Designing a minibinder against a Planctomycetota acyl-CoA thioesterase

A tryptophan is the landmark of this site on an acyl-CoA thioesterase from Planctomycetota. It sits on a beta strand that pairs, backbone to backbone, with the first strand of a 68-residue minibinder. All structures and outcomes here express a computational prediction of the interface, and none comes from an experiment.

Target sequence: MPAIFLFPHAVADDEIDELGHVSNLAYLKWMQEAAVAHSTAQGWPLERYLHTGGGWVARSHWIEYLRPAFVDEQIVVQTWVANFKKITSLRKYRILRPADRTVLAVARTDWAYIGLKNRVPRRIPPELAESFEVVPEEREPGDDDFPDGLA

Starting binder sequence: MKRPVIAIFFVFDKDNPEDIKELEKFIEDAKKEAEKKGYDIEIEVQPYKDPFFGEKGLLIADYLKEEN

Co-folded model of the target and the binder:
């Protein structure tokens, strides 16, 4: 499985604000869906987290909106794990529109690993961290990078 | 008209005093950063459904820029 995950999505009617643009909260929804899909693809679906008794809680998200998106457009969330610390992980995103090779937004999420019953921070299990290939800053997509074959 | 250029989201448990303390500091820090960068700021709170932990609060800080 590649370290950088691609999550395609068609912009839906209910994701549009009164100005005809994709709402800012829709980007957050796509990011969360992409993170879940990536985790599932790496062998960590919800049921594995439940069996283990720990899980991720998002502490914060940061999104910079670069270009608007519109109804019926095809977008791709490009996402990867930037690091694992003892109890936290940083996930980064580029939200892309392949039709015109545009980066719509860049973003990140700070995750904390928590016991599901007691909600106390827990050390990230080694088997969880080892299931993802970390992409350090020097190997991240550059501003001009665009995945081949998406258009 | 003003448009958001950056949004920062802070997830908190309204029943957790440490989360409330962090929320207050997050708001203060966001206002300072927006001023420093020359953006107006709008802050709102809404419900947030966490897949593991149920309903939480979501603070949204939008940094806004004048449209040309």
């Amino acid at each position: 499985m590649p370290a950088i995950f691609l999550f395609p999505h068609a912009v839906a009617d209910d994701e549009i604000d009164e100005l005809g643009h994709v709402s800012n909260l829709a980007y957050l929804k796509w990011m969360q869906e992409a993170a879940v899909a990536h985790s599932t693809a790496q062998g960590w679906p919800l049921e594995r987290y439940l069996h283990t008794g720990g899980g991720w809680v998002a502490r914060s998200h940061w999104i910079e909106y670069l270009r608007p998106a519109f109804v019926d457009e095809q977008i791709v969330v490009q996402t990867w794990v930037a690091n694992f610390k003892k109890i936290t992980s940083l996930r980064k995103y580029r939200i892309l529109r392949p039709a015109d090779r545009t980066v719509l937004a860049v973003a990140r999420t700070d995750w904390a690993y928590i016991g599901l019953k007691n909600r106390v921070p827990r050390r990230i299990p080694p088997e969880l961290a080892e299931s993802f290939e970390v992409v350090p800053e020097e190997r991240e997509p550059g501003d001009d990078d665009f995945p081949d074959g998406l258009a | 008209m003003k448009r958001p250029v950056i949004a920062i989201f802070f997830v908190f448990d309204k029943d957790n005093p440490e989360d409330i303390k962090e929320l207050e500091k997050f708001i203060e820090d966001a206002k300072k950063e927006a001023e420093k960068k020359g953006y107006d700021i709008e802050i709102e709170v809404q419900p947030y459904k966490d897949p593991f932990f149920g309903e939480k609060g979501l603070l949204i800080a939008d940094y806004l820029k004048e449209e040309n």

In the starting model, binder residues Val5, Ala7, Phe9 and Val11 make backbone hydrogen bonds with target residues Tyr65, Ile63, His61 and Arg59, respectively. The tryptophan, Trp62, lies midway along that stretch of the target. Each design below is compared with the parent sequence, meaning the best one so far, and replacements carry forward only when they improve on it.

1. Glu22 to Gln, in the binder's first helix, leaves expected binding about the same. The glutamate has no consistent partner on the target, whereas the glutamine hydrogen bonds to target Arg59. An exposed hydrogen bond competes with water, which may be why it adds so little. Glu22 stays.

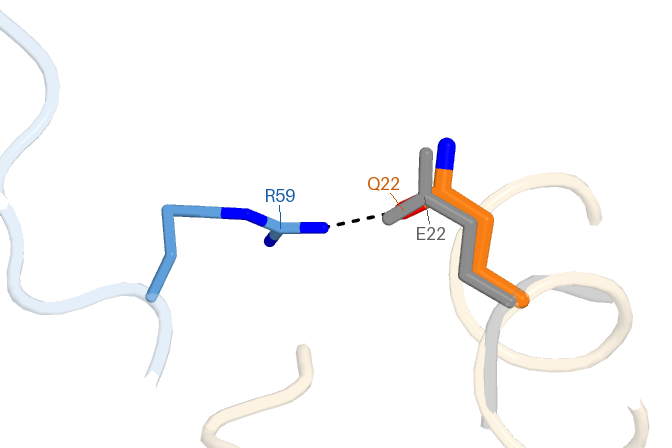
Binder Glu22 to Gln beside target Arg59, with the old side chain in gray, the new one in orange and the target in blue. Dashes in these pictures mark polar contacts in a single prediction; only those that persist from model to model count as bonds in the text.

2. Phe9 to Glu, in the binder's first strand, is expected to give a much weaker binder. The phenylalanine rests against target Leu25, Leu28, His61 and Ile63, and with glutamate there is no reliably placed complex. The likely cause is that this largely greasy patch loses its aromatic cover and is offered a charge that is costly to bury.

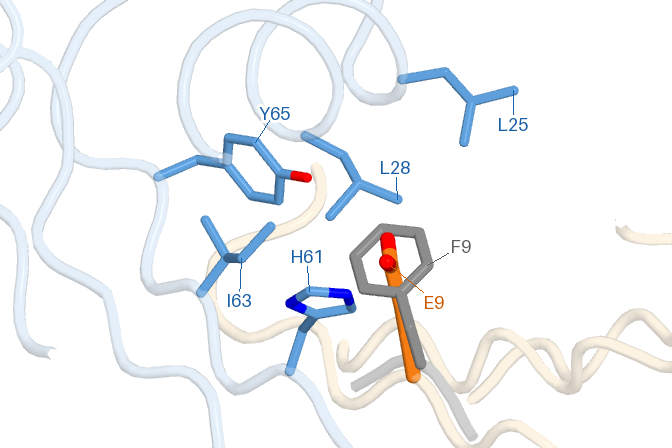
Binder Phe9 to Glu, with target Leu25, Leu28, His61 and Ile63.

3. With Ala7 to Tyr, on the same strand, the design is expected to be a far weaker binder. Ala7 pairs with the backbone of target Ile63 and tucks against target Tyr65. The variant has no dependable binding arrangement to inspect, but a large ring probably cannot fit where the two strands approach so closely.

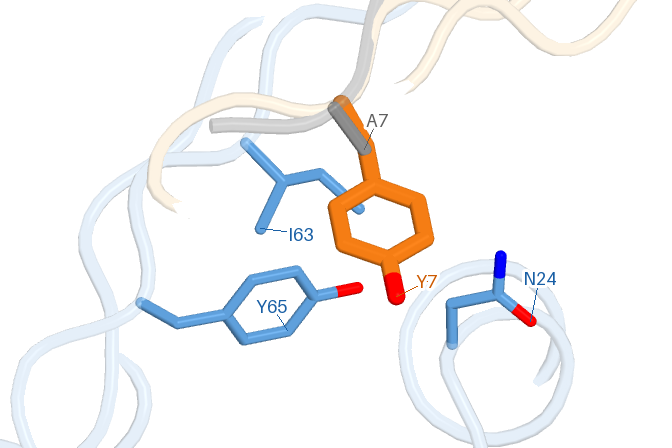
Binder Ala7 to Tyr, near target Asn24, Ile63 and Tyr65.

4. Phe53 to Asp, in the binder's third strand, is expected to bind about as well as the parent sequence. The ring lies against target Val57, Ile114, Leu116 and Arg119. Aspartate keeps contact with Val57 and Arg119 and forms a salt bridge to the arginine, while several contacts shift elsewhere. The charge pairing plausibly offsets the lost nonpolar contact, but Phe53 is retained.

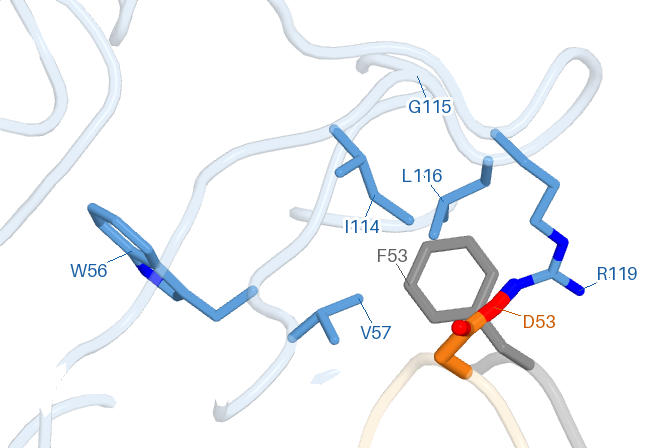
Binder Phe53 to Asp, among target Val57, Ile114, Leu116 and Arg119.

5. Phe52 to Tyr, in a binder loop, makes no real difference to predicted binding. Phenylalanine nestles among target Leu46, Tyr49, Leu50, Gly55 and Leu116. Tyrosine keeps Leu46 and Tyr49, gives up the others and reaches target Trp56. Elsewhere, binder Phe9 leaves target Leu25, while binder Val11 and Tyr48 gain contacts with target Arg59 and His61, so gains and losses may cancel. The replacement is not kept.

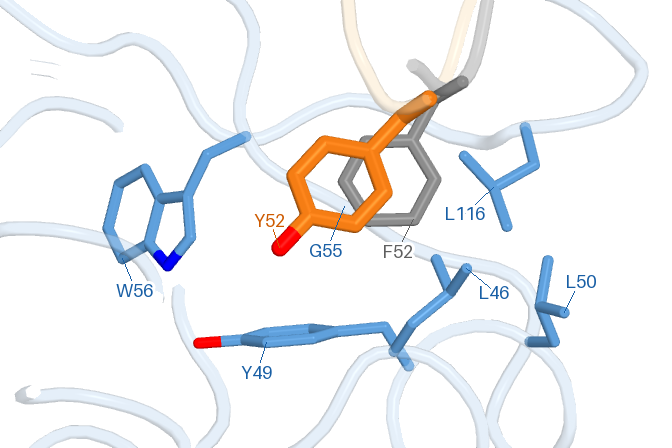
Binder Phe52 to Tyr, with target Leu46, Tyr49, Leu50, Trp56 and Leu116.

6. Ile8 to Ala, in the binder's first strand, is expected to make a much stronger binder. Both side chains touch target Trp62, but with alanine, binder Tyr63 also reaches the tryptophan and binder Val11 settles against target Arg59. A reasonable reading is that the branched isoleucine holds the surfaces apart, and trimming it lets other residues close in. This design becomes the parent sequence.

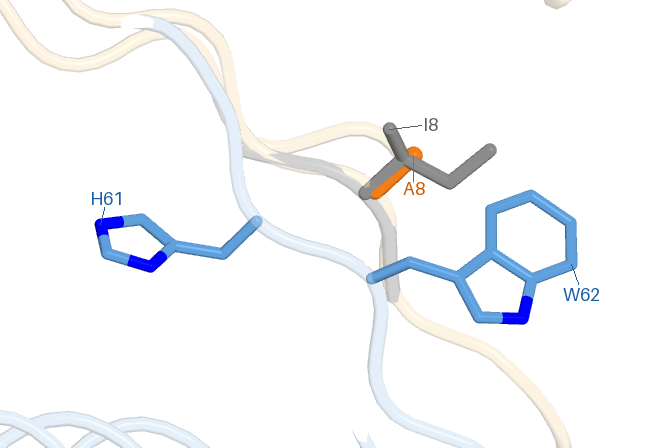
Binder Ile8 to Ala, next to target His61 and Trp62.

7. Tyr48 to Asn, in the binder's second strand, gives what is expected to be a much weaker binder. The tyrosine both leans on target Gln32 and hydrogen bonds to it. Asparagine is polar too, but seems too short to bridge the gap, and it makes no lasting target contact. Binder Lys56 also comes near target Arg119, putting positive charges together.

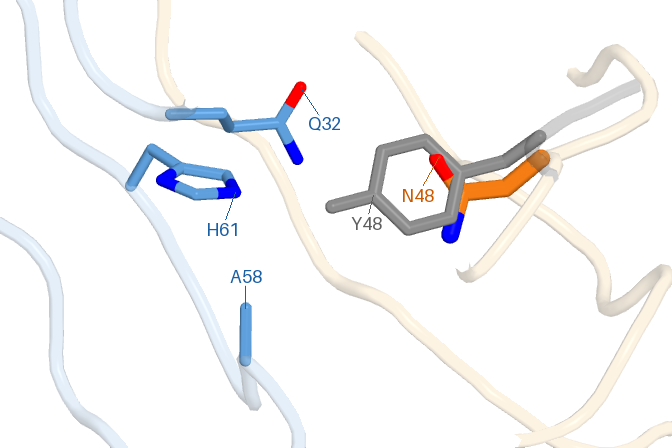
Binder Tyr48 to Asn, with target Gln32, Ala58 and His61.

8. After Leu58 to Lys, in the binder's third strand, a far weaker binder is expected. Leu58 only grazes target Leu25 and Leu28, yet the lysine variant cannot be placed on the target with any certainty. Such light contact does not explain so large a loss. Possibly the charge is unwelcome beside those leucines, or the binder needs Leu58 for its own fold.

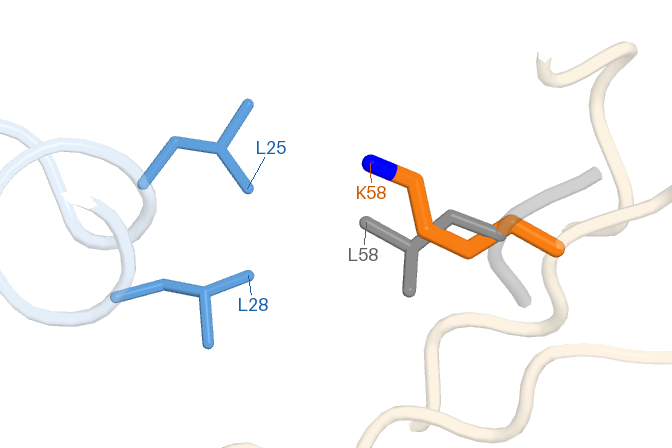
Binder Leu58 to Lys, beside target Leu25 and Leu28.

9. Phe52 to Tyr, now in the loop of a binder carrying Ala8, is expected to yield a weaker binder. Where phenylalanine meets target Leu46, Tyr49, Leu50, Gly55 and Leu116, tyrosine holds only Leu46. The hydroxyl appears to disturb the ring's seating in this mostly nonpolar patch, and the compensating contacts of design 5 are not gained here. The same replacement can be harmless in one background and costly in another.

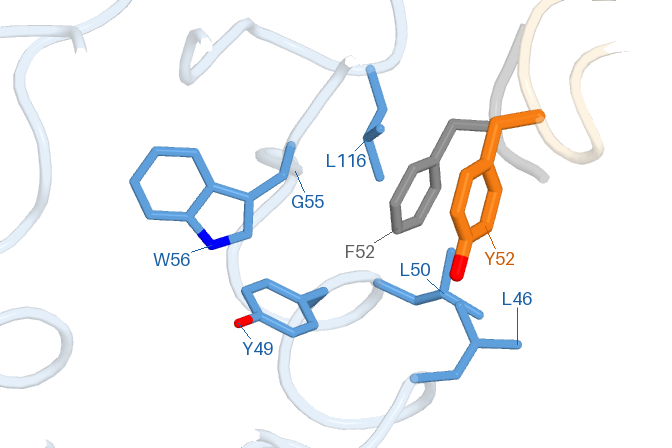
Binder Phe52 to Tyr, with target Leu46, Tyr49, Leu50, Gly55 and Leu116.

10. Phe9 to Met and Phe10 to Val in the binder's first strand come together with Leu58 to Phe in its third. The result is expected to be a much weaker binder. In the parent sequence, Phe9 covers target Leu28, His61 and Ile63, Phe10 brushes target Arg59 and Ser60, and Leu58 skims target Leu25 and Leu28. No trustworthy complex emerges for the variant. Staying hydrophobic is apparently not enough, though no single replacement can be blamed.

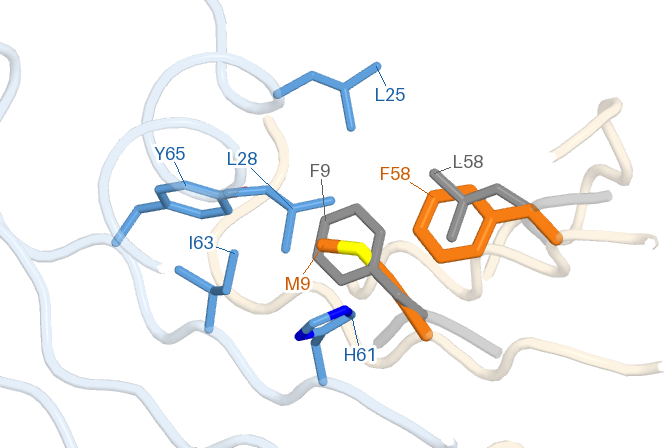
Binder Phe9 to Met and Leu58 to Phe, with target Leu25, Leu28, His61 and Ile63.

11. The design with Ile6 to Tyr, in the binder's first strand, is expected to be a weaker binder. Either side chain lies against target Trp62 and Glu64, so the contacts do not account for the drop. Isoleucine's compact shape may simply fit better beside the tryptophan, and it stays in place.

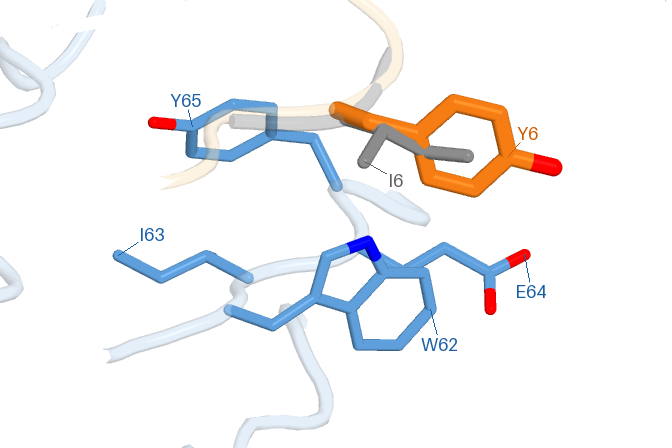
Binder Ile6 to Tyr, alongside target Trp62, Ile63, Glu64 and Tyr65.

12. Lys56 to Leu, in the binder's third strand, is expected to produce a stronger binder. Lysine makes only glancing contact with target Val57, and leucine is similarly light on Val57 and Arg119, so new packing explains little. Removing a positive charge from the neighborhood of target Arg119 may help, although the lysine sits close to it in the starting model and design 7, rather than in the immediate parent sequence. Leu56 carries forward with Ala8.

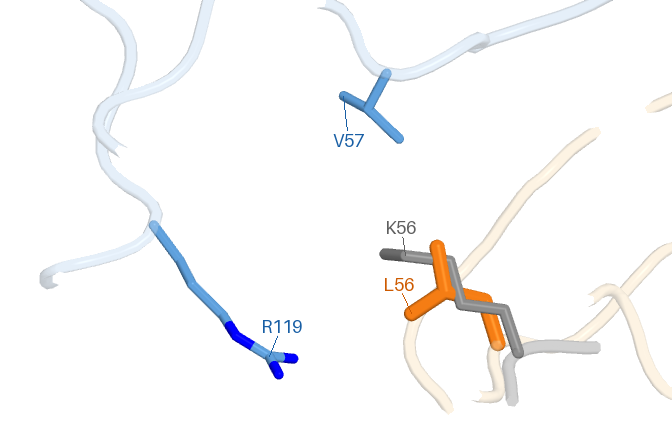
Binder Lys56 to Leu, near target Val57 and Arg119.

13. With Asp50 to Ile, in the binder's second strand, the expectation is a much weaker binder. Aspartate just reaches target Trp56 and Val57, and isoleucine just reaches Val57. The more telling change is at binder Phe52, which loses target Tyr49 and Gly55. Aspartate often stabilizes turns, so Asp50 may act by shaping the loop that presents that ring.

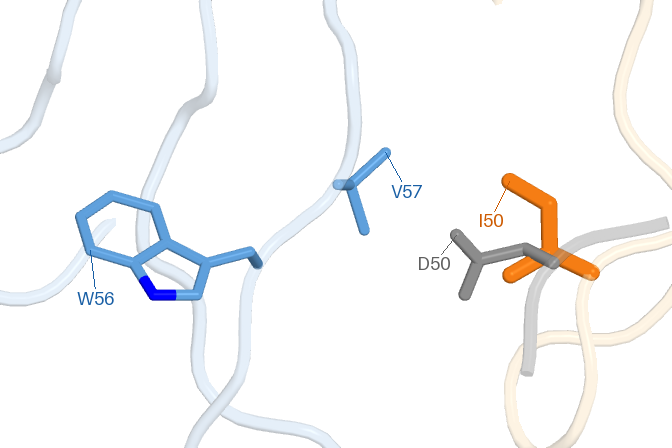
Binder Asp50 to Ile, beside target Trp56 and Val57.

14. Phe10 to Tyr, in the binder's first strand, is expected to give a binder of similar strength. Slight contact with target Arg59 and Ser60 gives way to a hydrogen bond with Arg59, and binder Phe9 picks up target Asn24. As in design 1, a new hydrogen bond to this arginine brings no clear benefit. Phe10 remains.

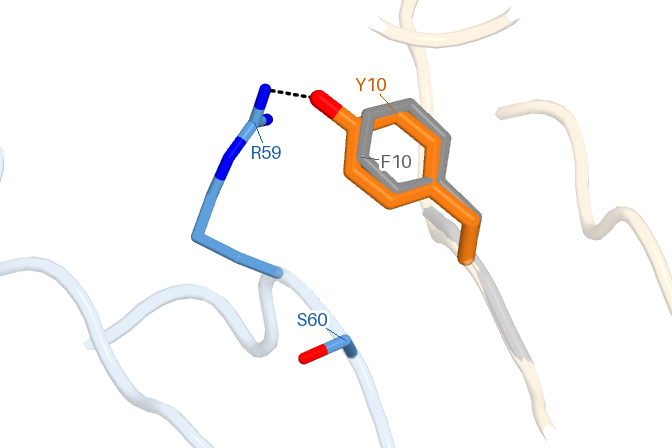
Binder Phe10 to Tyr, with target Arg59 and Ser60.

15. Phe53 to Ser, in the binder's third strand, is expected to make a far weaker binder. Phe53 contacts target Val57, Ile114, Leu116 and Arg119, and with serine the prediction finds no convincing placement. Serine offers neither the ring's nonpolar surface nor the charge that aspartate supplies in design 4, which could explain the contrast, though the parent sequences also differ.

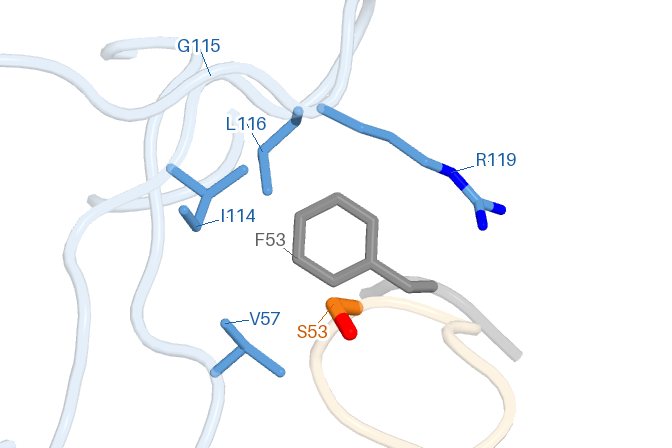
Binder Phe53 to Ser, overlaid on the parent sequence's pose, with target Val57, Ile114, Leu116 and Arg119.

16. From Ala7 to Ile, in the binder's first strand, a much weaker binder is expected. Alanine sits against target Tyr65 while its backbone bonds to target Ile63, and the isoleucine variant has no well-defined position on the target. Isoleucine normally suits strands, so this result, together with design 3, points to a lack of room.

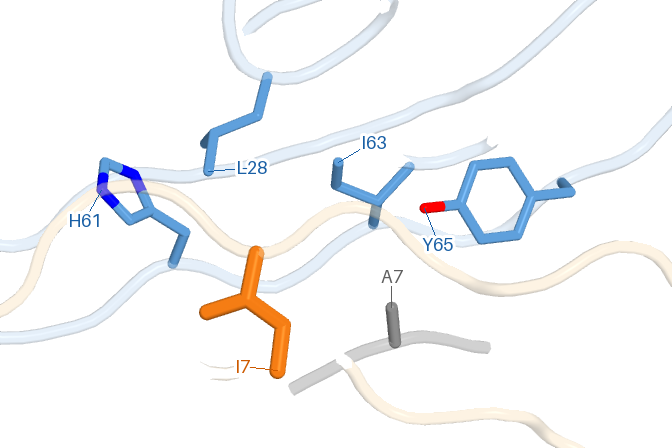
Binder Ala7 to Ile, overlaid on the parent sequence's pose, with target Leu28, His61, Ile63 and Tyr65.

17. Ala7 to Ser in the binder's first strand, Ile60 to Val in its third and Asn68 to Asp at its C-terminus are together expected to give a stronger binder. Serine preserves alanine's contacts and adds a hydrogen bond to target Tyr65. Position 60 trades a faint contact with target Leu25 for one with Asn24, and position 68 has no stable partner either way. Binder Met1 also gains contact with target Leu19, and binder Tyr48 a hydrogen bond to target His61. The serine is a tempting explanation, but its effect is not isolated. All three replacements are kept.

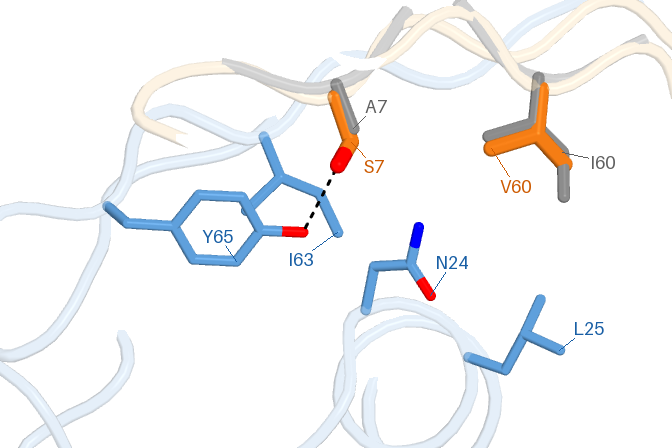
Binder Ala7 to Ser and Ile60 to Val, with target Asn24, Leu25, Ile63 and Tyr65.

Design 17 is the best overall and is expected to be a much stronger binder than the starting sequence. It carries Ala7 to Ser, Ile8 to Ala, Lys56 to Leu, Ile60 to Val and Asn68 to Asp, and its interface is confidently predicted.

Final binder sequence: MKRPVISAFFVFDKDNPEDIKELEKFIEDAKKEAEKKGYDIEIEVQPYKDPFFGELGLLVADYLKEED

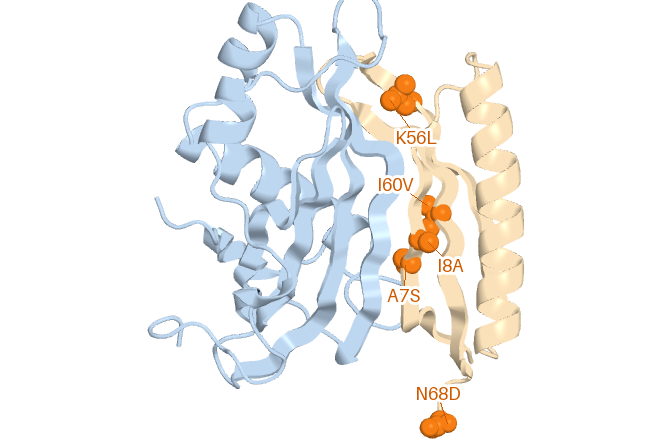
The whole final complex, with the target in pale blue, the binder in pale orange and side chains that differ from the start as orange spheres.

The predictions favor a binder strand that pairs closely with the target from Arg59 to Tyr65, with small side chains at its center: alanine or serine at binder position 7 and alanine at 8. In the final model, target Trp62 is met by binder Ile6, Ala8, Glu33 and Tyr63, while binder Phe9 covers the patch around target Leu28 and Ile63.

Beyond that strand, they favor tyrosine at binder position 48 to reach target Gln32 and His61, and phenylalanine at 52 for the patch around target Leu46 and Tyr49, with Asp50 probably supporting its loop. Binder position 53 suits phenylalanine, or in the starting background an aspartate paired with target Arg119, and position 56 does better with leucine than lysine.

The changes they disfavor in the binder are bulk at 7 or 8, tyrosine at 6, short neutral side chains at 48 or 53, isoleucine at 50, and charges facing the target's leucines from 9 or 58. Extra hydrogen bonds to target Arg59 bring little predicted gain on their own.